# Exploring a minibinder's interface with ectoine dioxygenase

A cysteine sits beside a valine in an acidic loop near the end of the target, ectoine dioxygenase from Pseudomonadota. A 63-residue minibinder sets its helix against this loop and its strands across the neighboring surface. Nothing here is measured in a lab: every structure and every effect is a computed prediction.

Target sequence: MLDREQIDLYKSQGYIIPDYKIPSDVLNSIDRRITKLLEDNPQYIDNCPALLREDINFAKFCDAPGLLDIVSQLIGPNIALWNMSFFGKPAFKGKATPWHQDGEYWPIRPLATCTVWIAIDDSTSENGCVEVIPGSHKKRTLYKHKHNPSESLTLNEELLESEFNKADAVSLELTKGQISLHDVYLMHGSKPNISRYTRRGITLRLMPTSSLFSRDLADEMHRNNKKKGKLNLSEHPVLLLRGEDVCGENKFVNYN

Starting binder: MKITLDLDLEEFRKVLRLFIFKEGLNYFPGEDENGQVYELESKDYRARFYINGDKYRFVLEEK

Predicted complex (target, then binder):
Amino acid sequence: MLDREQIDLYKSQGYIIPDYKIPSDVLNSIDRRITKLLEDNPQYIDNCPALLREDINFAKFCDAPGLLDIVSQLIGPNIALWNMSFFGKPAFKGKATPWHQDGEYWPIRPLATCTVWIAIDDSTSENGCVEVIPGSHKKRTLYKHKHNPSESLTLNEELLESEFNKADAVSLELTKGQISLHDVYLMHGSKPNISRYTRRGITLRLMPTSSLFSRDLADEMHRNNKKKGKLNLSEHPVLLLRGEDVCGENKFVNYN
Amino acid sequence: MKITLDLDLEEFRKVLRLFIFKEGLNYFPGEDENGQVYELESKDYRARFYINGDKYRFVLEEK
Repeated sequence: MLDREQIDLYKSQGYIIPDYKIPSDVLNSIDRRITKLLEDNPQYIDNCPALLREDINFAKFCDAPGLLDIVSQLIGPNIALWNMSFFGKPAFKGKATPWHQDGEYWPIRPLATCTVWIAIDDSTSENGCVEVIPGSHKKRTLYKHKHNPSESLTLNEELLESEFNKADAVSLELTKGQISLHDVYLMHGSKPNISRYTRRGITLRLMPTSSLFSRDLADEMHRNNKKKGKLNLSEHPVLLLRGEDVCGENKFVNYN
Repeated sequence: MKITLDLDLEEFRKVLRLFIFKEGLNYFPGEDENGQVYELESKDYRARFYINGDKYRFVLEEK
């Protein structure tokens, strides 16, 4: 659980690393499921953007003891899961992730998500941990991005260098099983992994149910998407994890 | 100017939906002395949506 100072830090700086670890049996299950996924789908070695579309049972990892209690302190008691992703940086050849803000193509309104990053391996400055710009979420705006289709990057969009100062960056170093939580507007990225230490993580993309996951907006975004290869989110599974649907128009799938 | 409405659930949802697609709003779930709150904030106004059990309140306040 977060204390009040930690909750205030999340609000002021846009992220928090709680004194919490995923229980080892849950983490081992995550590791086995990800290992199996990558064996069957080598194309996902750097990134699997939609774990729930590969296997809805990935959602069970949100039930890790204490995890959703922490999330509820940040986004309230009515919580939906709308996506889970895998991010990998293999030893020696892990790709950089350019500086960016999440959510430009997310059909969630208001844009109010909280992302949990779960460290499957130690995540350090040496092996390409997440870096953030503290406080960059405060204006609640998506800054200008440019298209960068480089194959050396895990994402095709990057923030314009004029929108932020890399000197302000802070490394989110995590030991195996630790988590970080960050606001949807927080600027973040990561360097390449040229070390001998593989860095794997998964994200849980959580939203308050006072926001709508709009399938009509998802369809519109997909039709108007100038970047091919983006998933159409209109059929994406969304799961109610806690509480009720506050806005009253979200459509959930059952998970058992 | 300050407007306060005590609403049932369906009225609350109708009011909330008026703000869902507004661009440039800050969204802050939290709690204050009046209970659980979802706050949407713009340059000119603050809209607060309170949920207390089965009671719902909307507060619109000019900044």

All mutations are in the binder, and each trial is built on and compared with the best design so far.

## The helix and its neighbors

Q: Is R13E predicted to sacrifice binding strength?

A: Yes, a great deal of it. In the binder's helix, Arg13 hydrogen-bonds to the backbone of target Asp245 and Val246 and rests against Cys247 and Gly248. With glutamate, no reliable complex emerges. Glutamate cannot donate those bonds, and the acidic loop probably repels it.

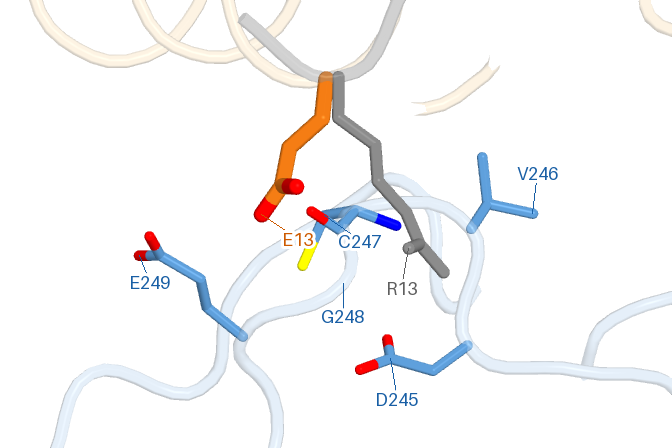
R13E overlaid on the earlier pose, with the old side chain gray, the new one orange, and target Asp245 through Glu249 blue. Each close-up shows one of several predicted models, with close polar atoms joined by dashes; the description keeps to bonds found in a majority of the models.

Q: Is the N26D+Y27L variant worse at binding than the best design so far?

A: Yes, it is predicted to be worse. On the binder's second strand, Asn26 touches target Arg140, while Tyr27 fits against target Pro110, Ala112 and Pro208 and hydrogen-bonds to Ser210. The variant's placement is uncertain. Losing the ring and hydroxyl may matter, but either mutation could be responsible.

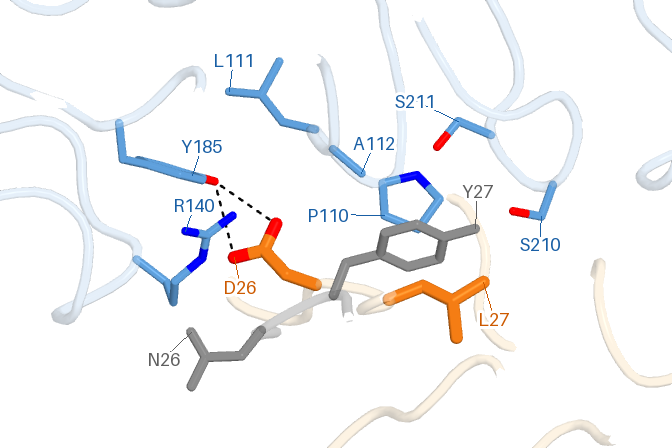
N26D+Y27L with target Pro110, Ala112, Arg140 and Ser210.

Q: Would I20T likely compromise the binder's hold?

A: Yes, the hold is expected to weaken. Binder Ile20, in the loop after the helix, leans on target Arg109 and Leu212. Threonine leaves the binding mode unsettled, perhaps because a smaller, polar side chain covers their nonpolar parts less well.

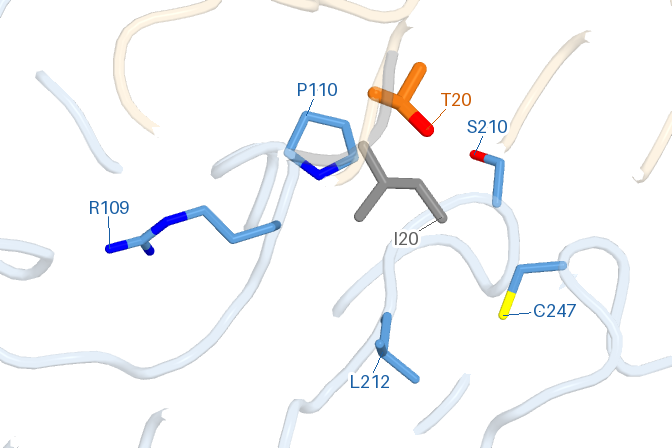
I20T with target Arg109, Pro110 and Leu212.

Q: Does R17Y+Y38H outperform the best design so far at binding?

A: No, it underperforms in the prediction. The binder's helical Arg17 forms a salt bridge with target Glu249 and a hydrogen bond to the Cys247 backbone. Binder Tyr38, on the third strand, meets target Ser210. Removing the positive charge is a plausible cost, though the variant gives no dependable structure to check.

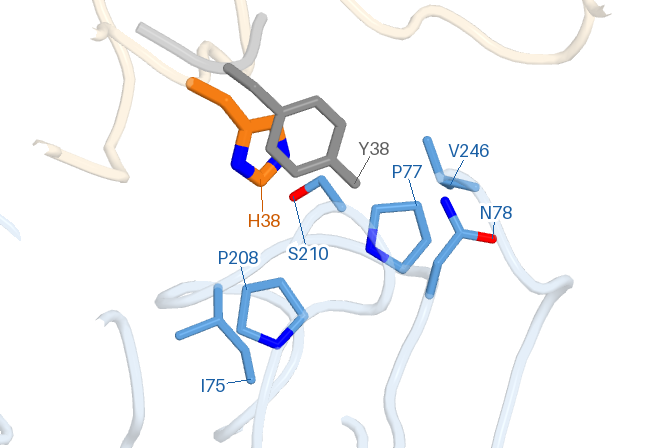
Y38H with target Pro208, Ser210 and Val246.

## Across the sheet

Q: Does N26K+Q36F strengthen binding?

A: Yes, predicted binding strengthens, and both mutations carry forward. Binder Lys26 touches target Arg140, as the asparagine does. On the third strand, binder Gln36 contacts target Pro77, whereas Phe36 lies across target Leu74, Ile75 and Gly76. This broader nonpolar contact may help, but its effect is not separated from the lysine's.

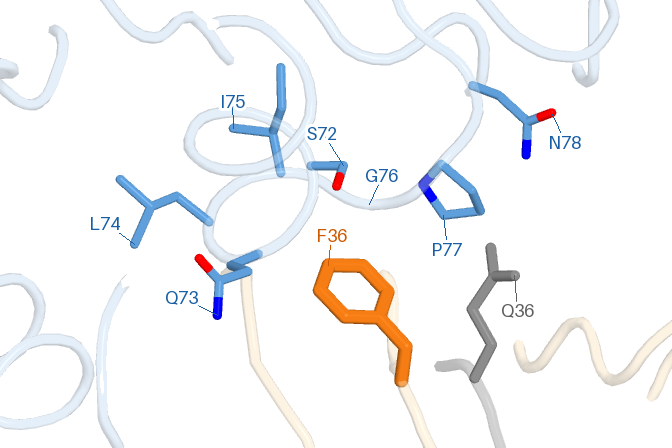
Q36F with target Leu74, Ile75, Gly76 and Pro77.

Q: How does P29T+Y56F rate as a change to binding?

A: Most likely neutral, by the prediction, and it is not kept. The binder's loop residue Pro29 only grazes the target, while Thr29 hydrogen-bonds through its backbone to target Lys11 and through its side chain to the Leu74 backbone. On the fifth strand, binder Phe56 lacks Tyr56's hydrogen bond to target Glu244. Gain and loss may cancel.

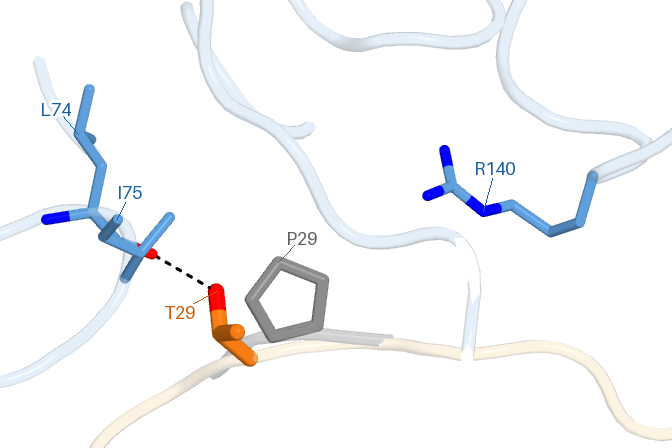
P29T with target Leu74, Ile75 and Arg140.

Q: Does R13V+Y38W sacrifice binding strength?

A: Yes, computed strength falls sharply, and the binder has no clear placement. Valine cannot reproduce binder Arg13's hydrogen bonds to the acidic loop. Tryptophan may also crowd the spot where binder Tyr38 meets target Pro208 and Ser210.

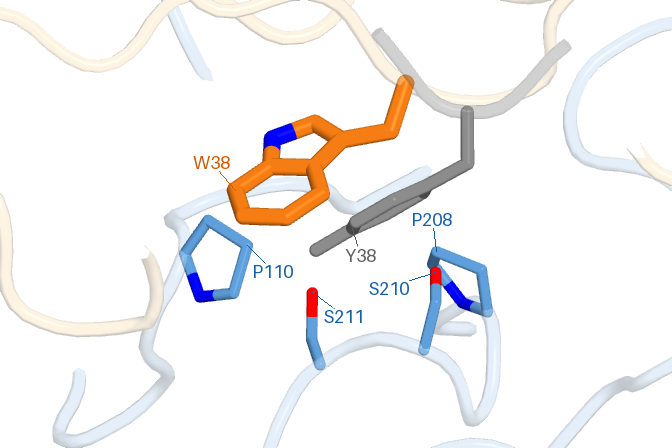
Y38W with target Pro110, Pro208, Ser210 and Ser211.

Q: Is L16Y+L40G worse at binding than the best design so far?

A: Yes, it is modelled as worse. The binder's helical Leu16 touches target Ser210, Val246 and Cys247. Tyr16 keeps only Ser210, adding a hydrogen bond to its backbone. Glycine removes binder Leu40's contact from the third strand to target Pro110. Elsewhere, binder Lys26 gains a hydrogen bond to target Thr141, but contacts with target Leu212, Ser214 and Ala112 drop away. The new bonds apparently do not repay the lost packing.

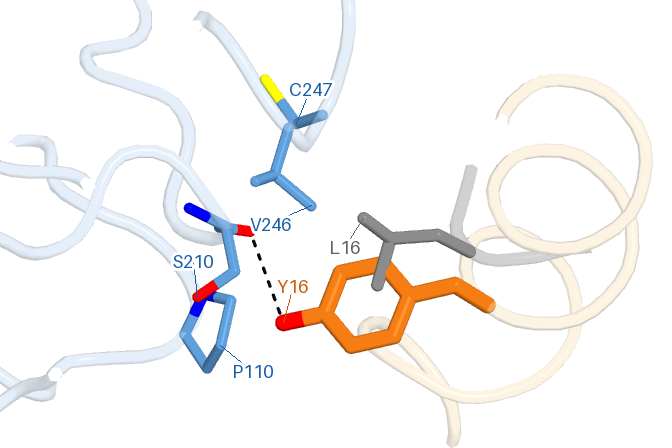
L16Y with target Ser210, Val246 and Cys247.

Q: Would Y50F+I51L likely compromise the hold?

A: Unlikely: the predicted hold tightens, and both fourth-strand mutations carry forward. Binder position 50 has no stable target contact either way, and Leu51 only brushes target Ser210 and Val246, where Ile51 sits against Val246. The benefit may be indirect. Binder Leu9, Leu25 and Pro29 gain contacts with target Val246, Pro110 and Tyr10, respectively, although binder Leu16, Arg17 and Ile20 lose some contact.

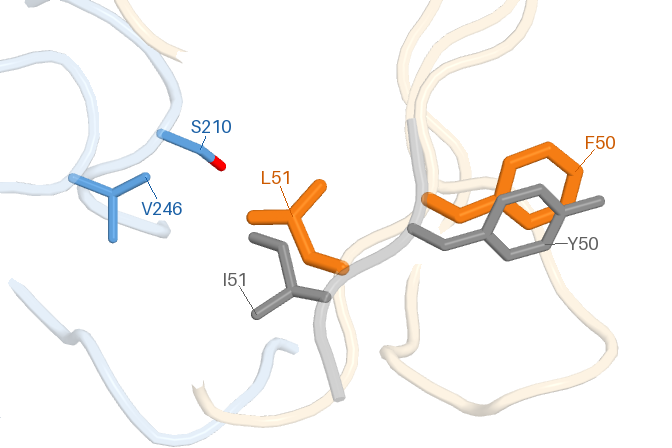
Y50F+I51L with target Ser210 and Val246, the old binder overlaid on the new pose.

## The loops and adjoining positions

Q: Does I20D+F21H outperform the best design so far at binding?

A: No, it is predicted to underperform badly. Binder Ile20 now touches target Pro110, and its loop neighbor Phe21 covers target Arg109, Leu212 and Ser214. Neither replacement keeps a lasting contact. As with I20T, this patch seems to prefer hydrophobic partners.

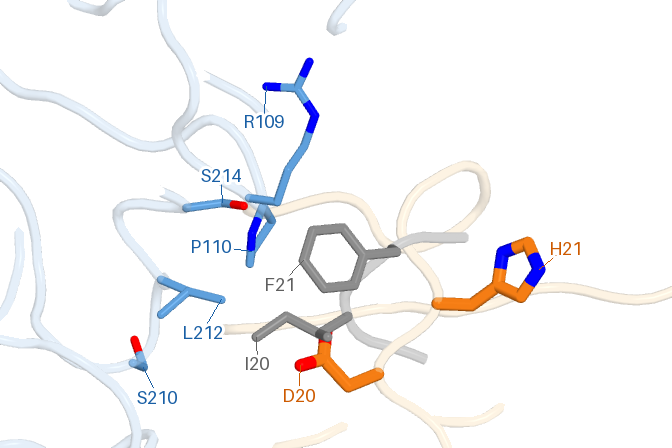
I20D+F21H with target Arg109, Pro110, Leu212 and Ser214.

Q: Does R13I+K26Q strengthen binding?

A: No, modelled binding gets far weaker, with no trustworthy complex. The pair replaces binder Arg13 and Lys26, the latter now hydrogen-bonded to the backbone of target Lys139. The result fits a need for arginine at position 13, though glutamine may contribute.

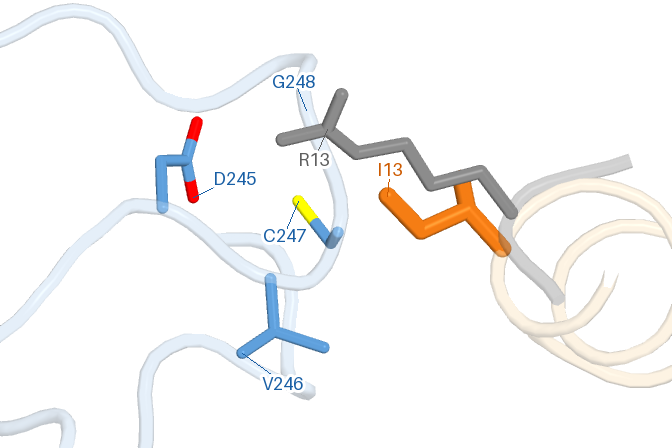
R13I with target Asp245 through Gly248.

Q: How does G30S rate as a change to binding?

A: Most likely harmful, by the prediction. The binder's loop residue Gly30 makes a backbone-to-backbone hydrogen bond with target Leu74. The serine's backbone bonds to target Lys11 instead. Glycine may permit a loop shape or close approach that a side chain disturbs.

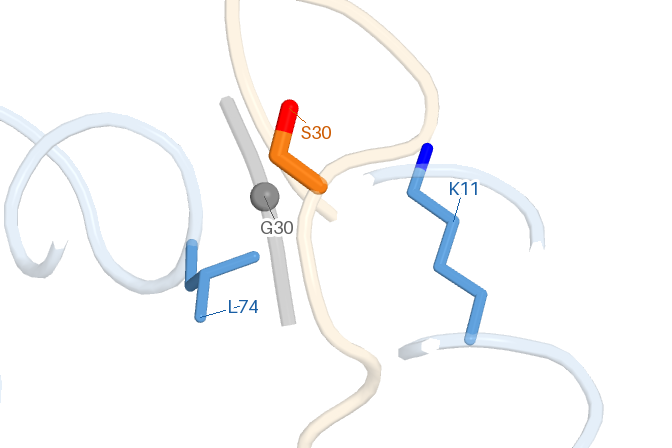
G30S with target Lys11 and Leu74.

Q: Does L9F+F28E sacrifice binding strength?

A: Yes, a large loss is predicted. In the binder's helix, Phe9 retains Leu9's contact with target Val246 and adds Glu244, while binder Leu16 and Arg17 regain contacts with target Ser210 and Cys247. On the second strand, binder Phe28 lies against target Arg140, which Glu28 scarcely reaches despite its opposite charge. Losing the ring may outweigh the gains, but neither mutation is tested alone.

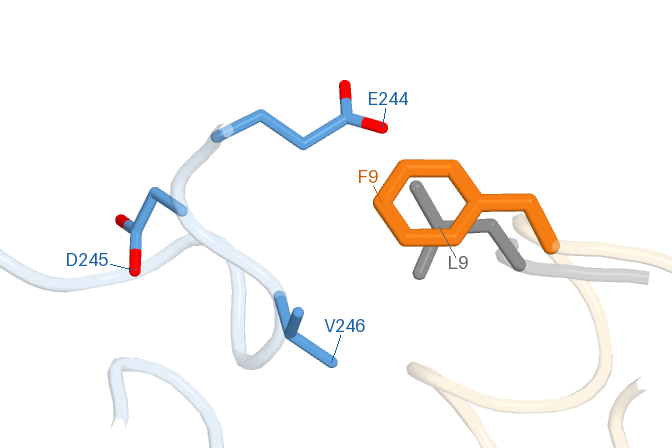
L9F with target Glu244, Asp245 and Val246.

Q: Is L25K+G30M worse at binding than the best design so far?

A: Yes, far worse in the prediction, with no settled placement. Lysine brings charge to where the binder's loop residue Leu25 meets target Pro110. Methionine may disrupt binder Gly30's backbone bond to target Leu74, as serine does.

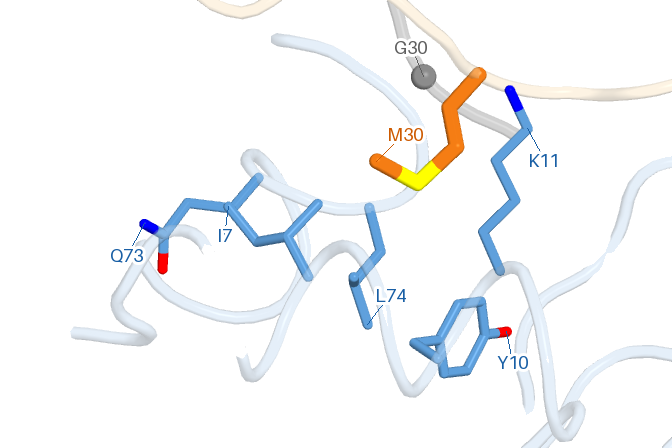
G30M with target Tyr10, Lys11, Gln73 and Leu74.

## Around the second and third strands

Q: Would E41D likely compromise the hold?

A: Unlikely: the hold is expected to tighten, and E41D carries forward. Neither side chain at this third-strand position has a stable target contact. Elsewhere, binder Tyr27 gains a hydrogen bond to the backbone of target Ile75, and binder Phe36 gains contact with target Gln73 and Leu74. The sheet may settle differently, but the contacts do not explain why.

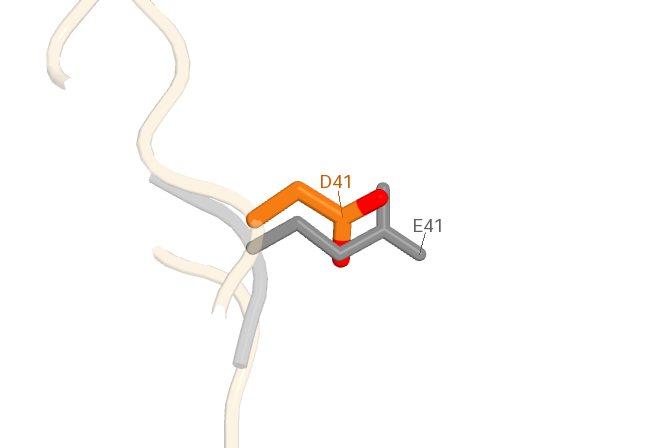
E41D, with no target residue close enough to draw.

Q: Does L9W+Y27E outperform the best design so far at binding?

A: No, computed binding is far poorer, and the complex is uncertain. Binder Tyr27 fits against target Ile75, Ala112 and Pro208, with hydrogen bonds to Ile75 and Arg140. Glutamate probably suits that largely nonpolar setting poorly. Tryptophan may also be too bulky where binder Leu9 meets target Val246.

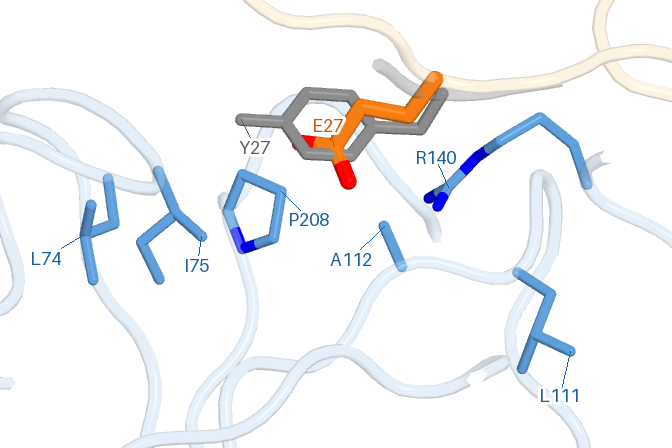
Y27E overlaid on the earlier pose, with target Ile75, Ala112, Arg140 and Pro208.

## The whole interface

The best design overall carries N26K+Q36F+E41D+Y50F+I51L. It has a confidently modelled interface and is predicted to bind far better than the start.

Final binder: MKITLDLDLEEFRKVLRLFIFKEGLKYFPGEDENGFVYELDSKDYRARFFLNGDKYRFVLEEK

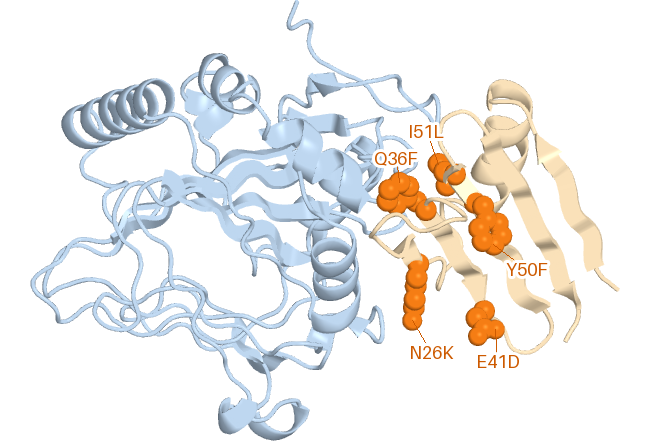
The final complex, with the target pale blue, the binder pale orange, and side chains that differ from the start as orange spheres.

At the target's acidic loop, the predictions favor binder Arg13 donating hydrogen bonds to the backbone. Around it, binder Arg17 pairs with target Glu249, and binder Leu9, Phe12 and Leu16 cover target Val246 and Cys247.

Across the remaining surface, they favor hydrophobic or aromatic binder residues: Phe21 by target Leu212, Leu25 by Pro110, Tyr27 by Ile75 and Pro208, Phe28 by Arg140, Phe36 by Leu74, and Tyr38 hydrogen-bonding to Ser210 and Ser211. Binder Lys26 reaches the backbone of target Lys139. These preferences rest on paired mutations, so each is tentative. Single mutations support binder Gly30, Ile20 and Asp41, although the last two lack steady target contacts in the final complex.

The predictions disfavor replacing Arg13, adding a side chain at position 30, and putting polar or charged residues where the binder's nonpolar side chains meet the target.